Engineer: An arginine sits among acidic residues on one helix of our target, the large ribosomal subunit protein uL29 from Chloroflexota. The binder is a nanobody, numbered sequentially along its chain.

The target sequence is MKAHDVWEMTPEEIQNRLDDAHAEFFNLRFQFSTGQMRNSARLGQMRREIARLNTILRAKQLQQTQRQGTE

The starting nanobody is QVKLEESGGGSVQTGGSLRLTCAASGRSFSDYAMGWFRQAPGKEREFVSGIRYFSDSTGYADSVKGRFTISRDNAKNTVDLQMNSLKPEDTAIYYCAAALYFLALKRPSAIKYWGQGTQVTVSS

Here is the predicted structure of the unmutated complex.
């Protein structure tokens, strides 16, 4: 998912998608290590997706804290 | 931003088969978990089948396991539901759904996009 599309998601949606990605990544790593999957490109794509989700989730959480912290 | 159109519905006798197709238009079909739901008259919309966006692994309601098969084609932006050994109890409006994460398919209120529905009628 491109960064633009992730920015349109709520923090809750991002977190739920991130949880899915972690579970899927674990399964794909196991499949690769046992020879059931020959193409590691899926692992790289998923690793980049996880990194992107984490980065944008953190940025949105900071925005929420700044808005709520107005004194 | 994503439009979903179901096709392949119709009438069939008990024991027959139908293949539903959901065609997606708009952004990045491959980014969504996809699913099929159904709603019989007087009943709530219920999960039928879903397919993940990363691994293409699938899930099925107990009532359809072994009879229905979900598949996706990211090159064509389609999701299919092959329905075999149809029973009168399978009579319903079938809806395609797109979700940002697979577990949203357990909660209709968390679905991002819905199709318009296609009628499936199974006669005895």
């Amino acid at each position: 998912m491109k960064a633009h599309d992730v920015w349109e998601m709520t923090p809750e949606e991002i977190q739920n998608r991130l949880d899915d990605a972690h579970a899927e990544f674990f399964n794909l790593r196991f499949q690769f290590s046992t020879g059931q999957m020959r193409n590691s490109a899926r692992l790289g794509q998923m690793r980049r997706e996880i990194a992107r989700l984490n980065t944008i989730l953190r940025a949105k959480q900071l925005q929420q804290t700044q808005r709520q912290g107005t004194e | 931003q994503v439009k979903l159109e179901e096709s392949g519905g119709g009438s069939v006798q008990t024991g027959g088969s139908l293949r539903l197709t959901c065609a997606a238009s708009g952004r990045s079909f491959s980014d969504y978990a996809m699913g099929w739901f159904r709603q019989a008259p007087g009943k709530e919309r219920e999960f039928v089948s879903g397919i993940r966006y990363f691994s293409d692994s699938t899930g099925y309601a107990d009532s359809v396991k072994g009879r229905f098969t979900i598949s996706r084609d990211n090159a064509k932006n389609t999701v299919d539901l092959q329905m075999n050994s149809l029973k009168p109890e399978d009579t319903a409006i079938y809806y395609c759904a797109a979700a940002l994460y697979f577990l949203a398919l357990k909660r209709p209120s968390a679905i991002k996009y819905w199709g318009q529905g296609t009628q499936v009628t199974v006669s005895s």

Analyst: That arginine is the target's R17, and the binder's CDR1, CDR2 and CDR3 loops all meet it. The structures and effects we discuss come from prediction rather than measurement, and real binding may differ.

Engineer: In the binder's CDR3, Y101 lies against the target's N16 and R17 and hydrogen-bonds to N16. What does Y101R do?

Analyst: Predicted binding is much weaker, and the mutant has no reliable placement on the target. Losing the ring while putting a positive charge beside R17 is a plausible cause.

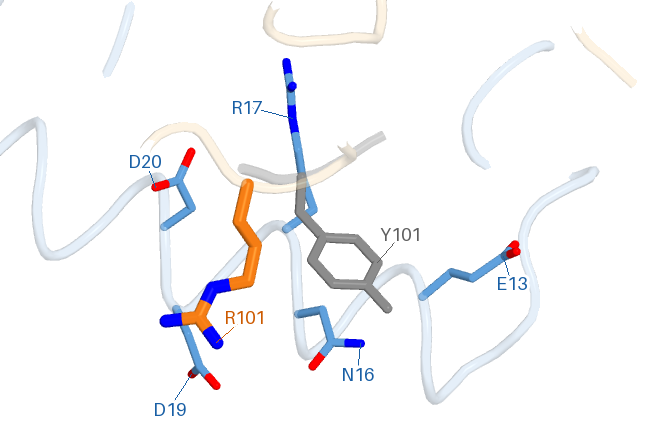
Y101R with target residues E13, N16, R17, D19 and D20; in the close-ups the old side chain is gray, the new one orange and the target's residues blue. Throughout, dashed lines are the polar contacts of just the one model drawn; the text counts only contacts that most of the models share.

Engineer: Nearby, the binder's L103 only grazes the target's D20. How about L103F?

Analyst: Expected affinity is about the same. The ring rests on the target's D20 and A23, and the binder's Y101 also reaches D20. However, the binder loses its R27 salt bridge to D5 and its F54 contact with A21, so gains and losses may cancel.

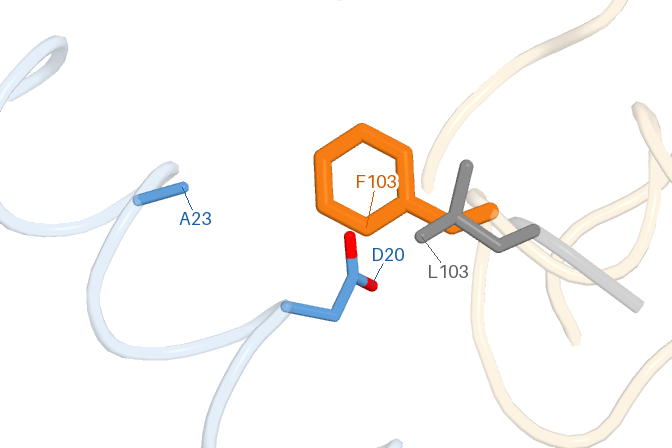
L103F beside the target's D20 and A23.

Engineer: That R27, in CDR1, hydrogen-bonds to the target's H4 as well as pairing with D5. What happens with R27Y?

Analyst: Predicted binding hardly changes. The tyrosine lies against D5 and hydrogen-bonds to it, which suggests a neutral polar ring can stand in for the charge. The starting design remains the running best.

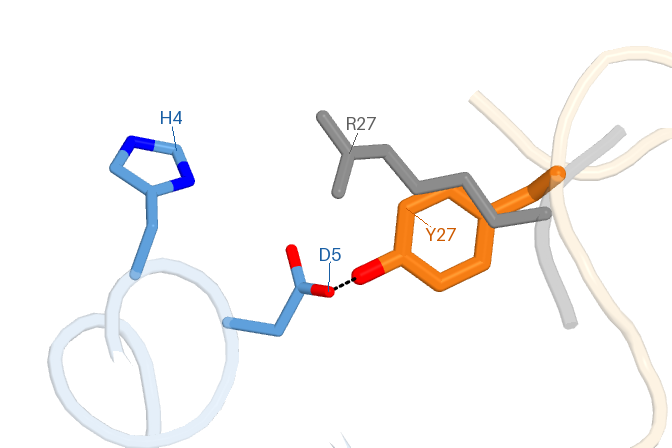
R27Y with the target's H4 and D5.

Engineer: Back at the binder's Y101, with its contacts to the target's N16 and R17, what about Y101N?

Analyst: That substitution is expected to reduce affinity. Asparagine touches N16 and D20 but gives up the hydrogen bond and the contact with R17. A small amide probably cannot replace the ring's broad surface.

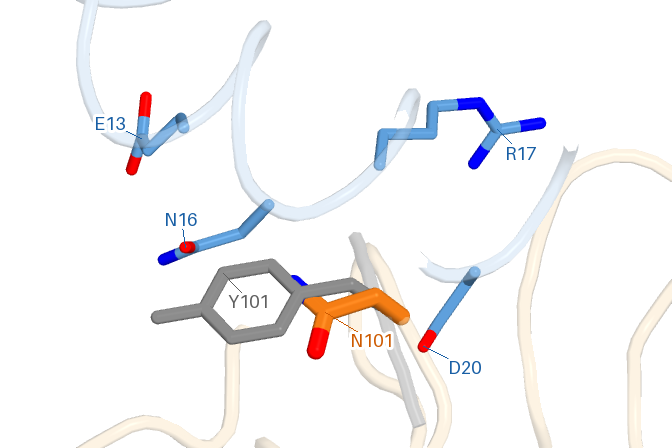
Y101N among the target's E13, N16, R17 and D20.

Engineer: In CDR1, D31 touches the target's M1 and hydrogen-bonds to its backbone. Its own backbone bonds to R17, and its charge sits near the similarly negative D5. How does D31W fare?

Analyst: The mutant's predicted binding is weaker. Tryptophan contacts M1 and E49 and keeps the bond to R17, while the binder's Y101 picks up D20. The hydrogen bond to M1 disappears, and that loss or the added bulk may outweigh any relief from repulsion.

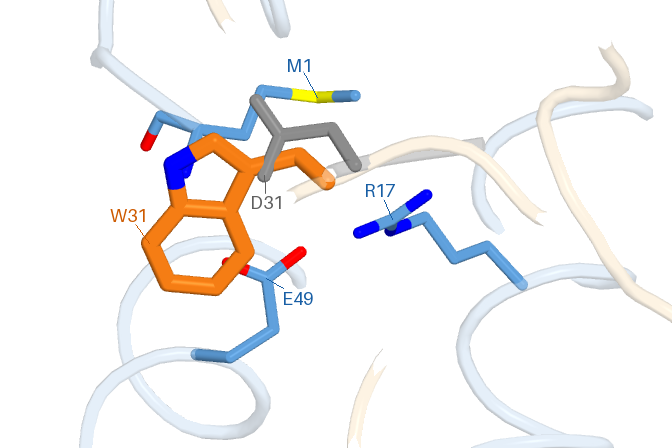
D31W with the target's M1, R17 and E49.

Engineer: In CDR3, F102 hydrogen-bonds to the target's D20 through its backbone. What follows from F102W?

Analyst: It is expected to enhance affinity, and this mutant becomes the running best. Tryptophan keeps the same backbone bond, while the binder's Y101 loses its hydrogen bond to N16. These contacts do not explain the gain.

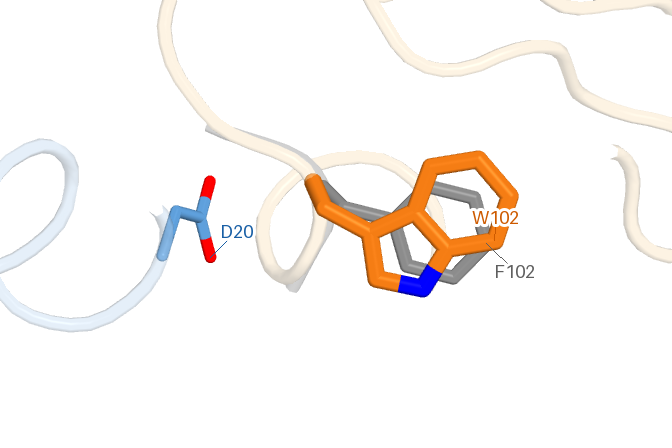
F102W next to the target's D20.

Engineer: With W102 in place, consider CDR2, where F54 nestles against the target's A21, E24, M46 and E49. What does F54I give?

Analyst: About the same predicted binding as the running best. Isoleucine leaves A21 and E24 but touches Q45, M46 and E49, with a backbone hydrogen bond to R42. The binder's Y101 also regains its bond to N16. This patch seems to accept a hydrophobic side chain without a ring.

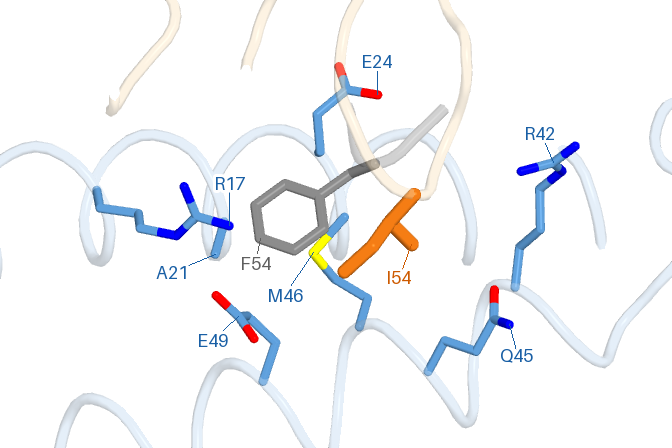
F54I with the target's R17, A21, E24, R42, Q45, M46 and E49.

Engineer: And F54W, putting a larger ring where phenylalanine meets that patch?

Analyst: Again, expected affinity is essentially unchanged. Tryptophan spreads over the target's E24, R42, Q45, M46 and E49 and bonds to R42 through its backbone, but loses A21. Extra surface alone apparently earns little here.

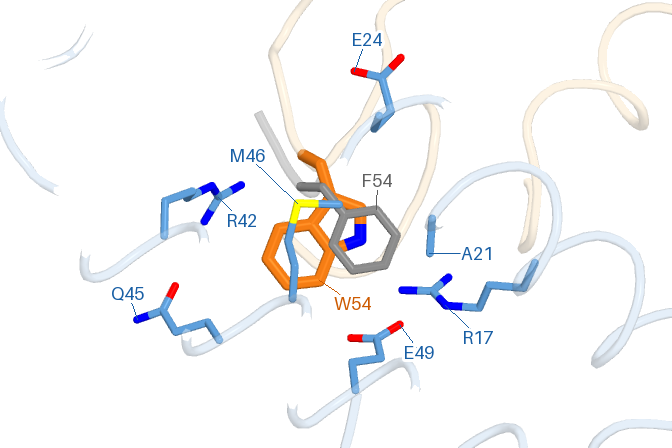
F54W with the target's R17, A21, E24, R42, Q45, M46 and E49.

Engineer: Its CDR2 neighbour Y53 rests on the target's R17. What if Y53F removes the hydroxyl?

Analyst: The prediction shows no real change in binding. Phenylalanine still lies on R17, so the ring probably matters more than the hydroxyl. Elsewhere, the binder's F54 reaches Q45, and the target's E24 gains a backbone bond from S55 while losing its salt bridge with the binder's R52. We keep the tyrosine.

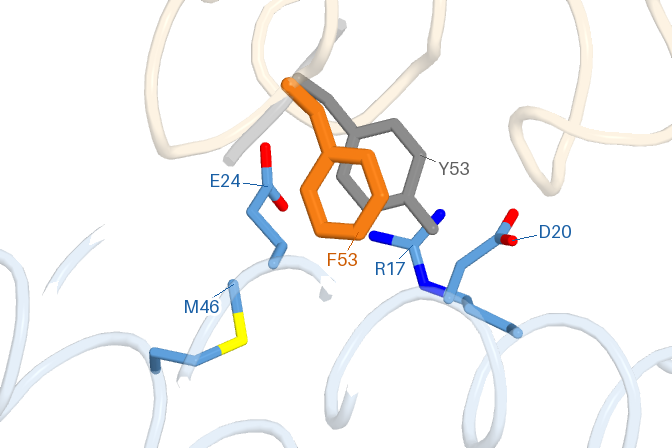
Y53F near the target's R17, D20, E24 and M46.

Engineer: In CDR3, L100 sits against the target's M9 and E13, and its backbone hydrogen-bonds to R17. How does L100I compare?

Analyst: Predicted binding is weaker. Isoleucine retains all of that and even adds packing against R17, so the contacts offer no clear reason. Branching closer to the backbone may suit the loop or the surface less well than leucine's shape.

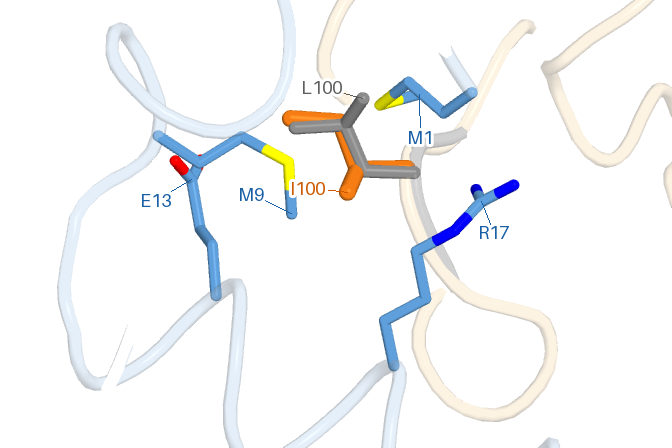
L100I with the target's M1, M9, E13 and R17.

Engineer: What about L100P, replacing the same leucine over M9 and E13?

Analyst: Proline is also expected to reduce affinity. The backbone bond to the target's R17 survives, but the contacts with M9 and E13 vanish. Taken with isoleucine, this suggests the position needs both leucine's reach and its shape.

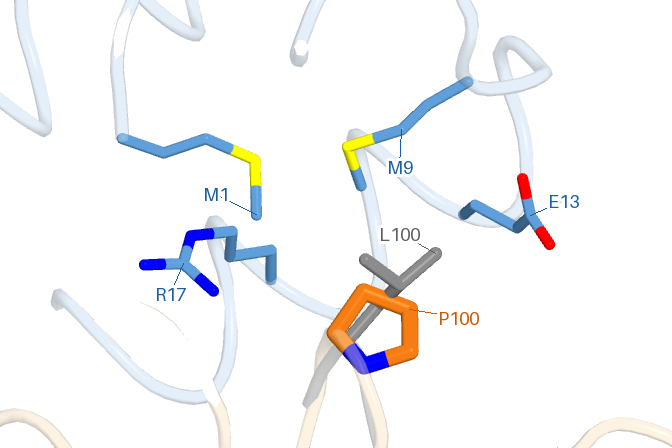
L100P with the target's M1, M9, E13 and R17.

Engineer: In the running best, the binder's Y101 lies across the target's E13, N16 and R17. What does Y101R do alongside W102?

Analyst: Predicted binding is far weaker here too, and no trustworthy arrangement of the complex emerges. Despite the acidic residues nearby, arginine seems a poor substitute for the ring, perhaps because R17 repels it.

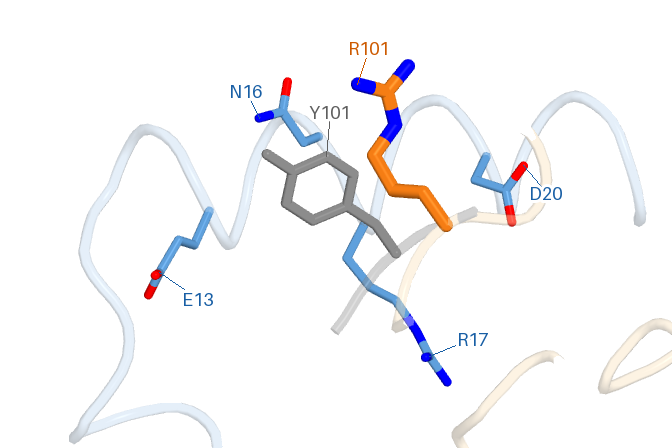
Y101R among the target's E13, N16, R17 and D20.

Engineer: The binder's Y53 leans on R17 as well. What is the effect of Y53R?

Analyst: Expected affinity falls. The new arginine forms a salt bridge with the target's E49 and a backbone bond to E24. The binder also gains an R52 salt bridge to D20, an S55 backbone bond to E24 and a Y101 contact with D20. But the arginine still lies against R17, now charge against like charge, which probably costs more than those additions return.

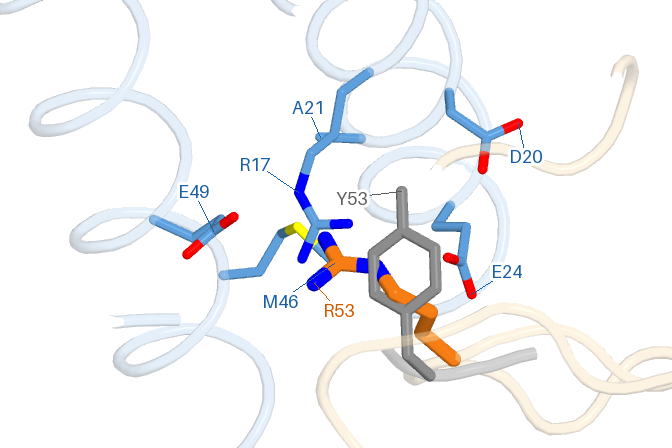
Y53R with the target's R17, D20, A21, E24, M46 and E49.

Engineer: Suppose Y101S shrinks the binder side chain covering E13, N16 and R17. What then?

Analyst: The mutant is predicted to bind more weakly. Serine touches the target's N16, R17 and D20 but not E13, and the binder's L103 now meets N16. As with asparagine, a small polar group seems unable to do the ring's job.

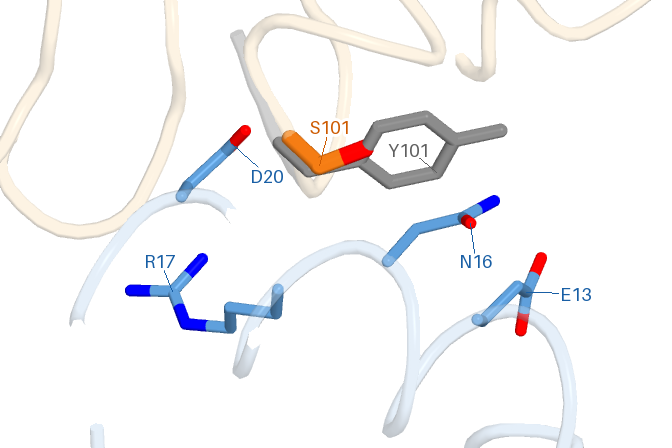
Y101S among the target's E13, N16, R17 and D20.

Engineer: Return to the binder's F54, against the target's A21, E24, M46 and E49. How does F54Y fare?

Analyst: Predicted binding is stronger, making this the running best. Tyrosine keeps those contacts, adds D20, hydrogen-bonds to R17 and E49, and has a backbone bond to R42. The binder's Y53 also reaches D20, although R52 and S55 lose their hold on E24. The likely advantage is a hydroxyl that engages the charged rim of the patch, something neither isoleucine nor tryptophan supplies.

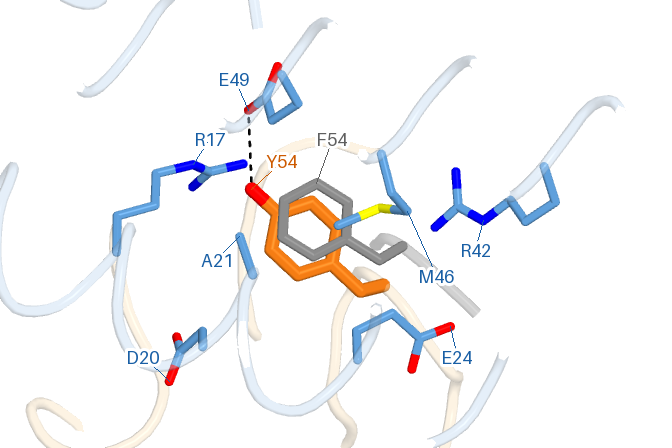
F54Y with the target's R17, D20, A21, E24, R42, M46 and E49.

Engineer: With Y54 and W102 carried forward, S55 in CDR2 scarcely reaches the target's E24. What does S55H do?

Analyst: The substitution is expected to enhance affinity, and it joins the running best. Histidine both rests against E24 and hydrogen-bonds to it. Its longer side chain probably spans a gap that serine leaves, bringing a donor to the carboxylate.

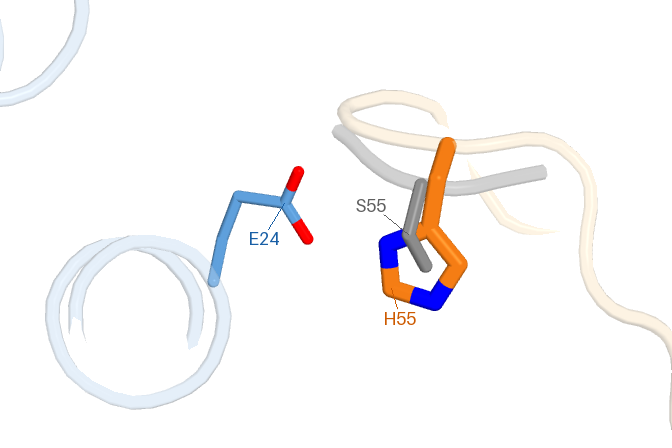
S55H beside the target's E24.

Engineer: In CDR3, R107 forms a salt bridge with the target's E12. What about R107K?

Analyst: Predicted binding stays about level. Lysine makes no lasting contact with the target, so that salt bridge seems to contribute little. The running best keeps its arginine.

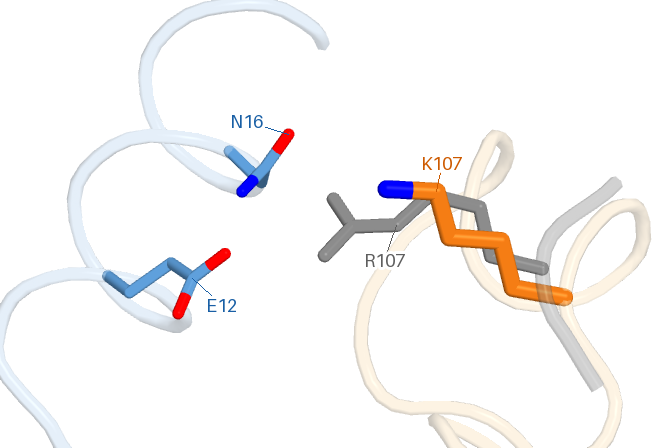
R107K near the target's E12 and N16.

Engineer: Which design comes out best overall?

Analyst: The one carrying F54Y, S55H and F102W. Its predicted binding is much stronger than the starting nanobody's, and its interface is modelled with confidence.

Its sequence is QVKLEESGGGSVQTGGSLRLTCAASGRSFSDYAMGWFRQAPGKEREFVSGIRYYHDSTGYADSVKGRFTISRDNAKNTVDLQMNSLKPEDTAIYYCAAALYWLALKRPSAIKYWGQGTQVTVSS

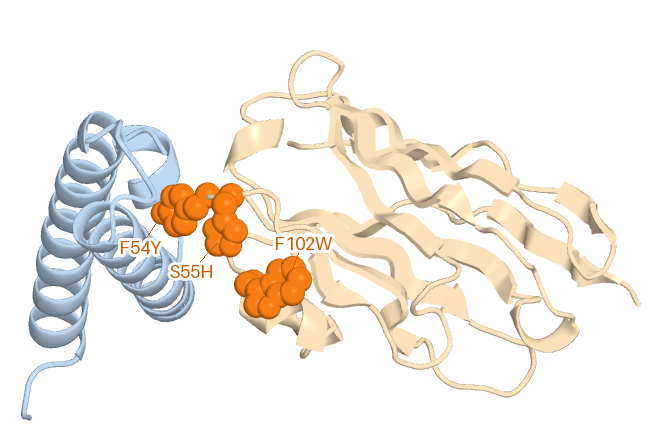
The whole final complex, with the target pale blue, the binder pale orange and the side chains that differ from the start as orange spheres.

Engineer: So what does this target want from a binder?

Analyst: The predictions favor neutral rings and backbone hydrogen bonds around the target's R17 and D20. The binder's D31 and L100 offer their backbones to R17, and W102 offers its backbone to D20. Position 53 suits tyrosine or phenylalanine against R17. Position 101 prefers tyrosine along E13 and N16, and position 100 prefers leucine over M9 and E13. Tryptophan is favored over phenylalanine at 102, for reasons that remain unclear.

In CDR2, the predictions favor tyrosine at 54, covering the target's A21 and M46 while hydrogen-bonding to E49, and histidine at 55 to reach E24. The binder's R27, R107 and K112 pair with the target's D5, E12 and E13 respectively, though the first two bridges appear dispensable and the third is untested.

The substitutions to avoid, by these predictions, are arginine beside the target's R17 at binder position 53 and especially 101, small polar residues at 101, isoleucine or proline at 100, and tryptophan at 31.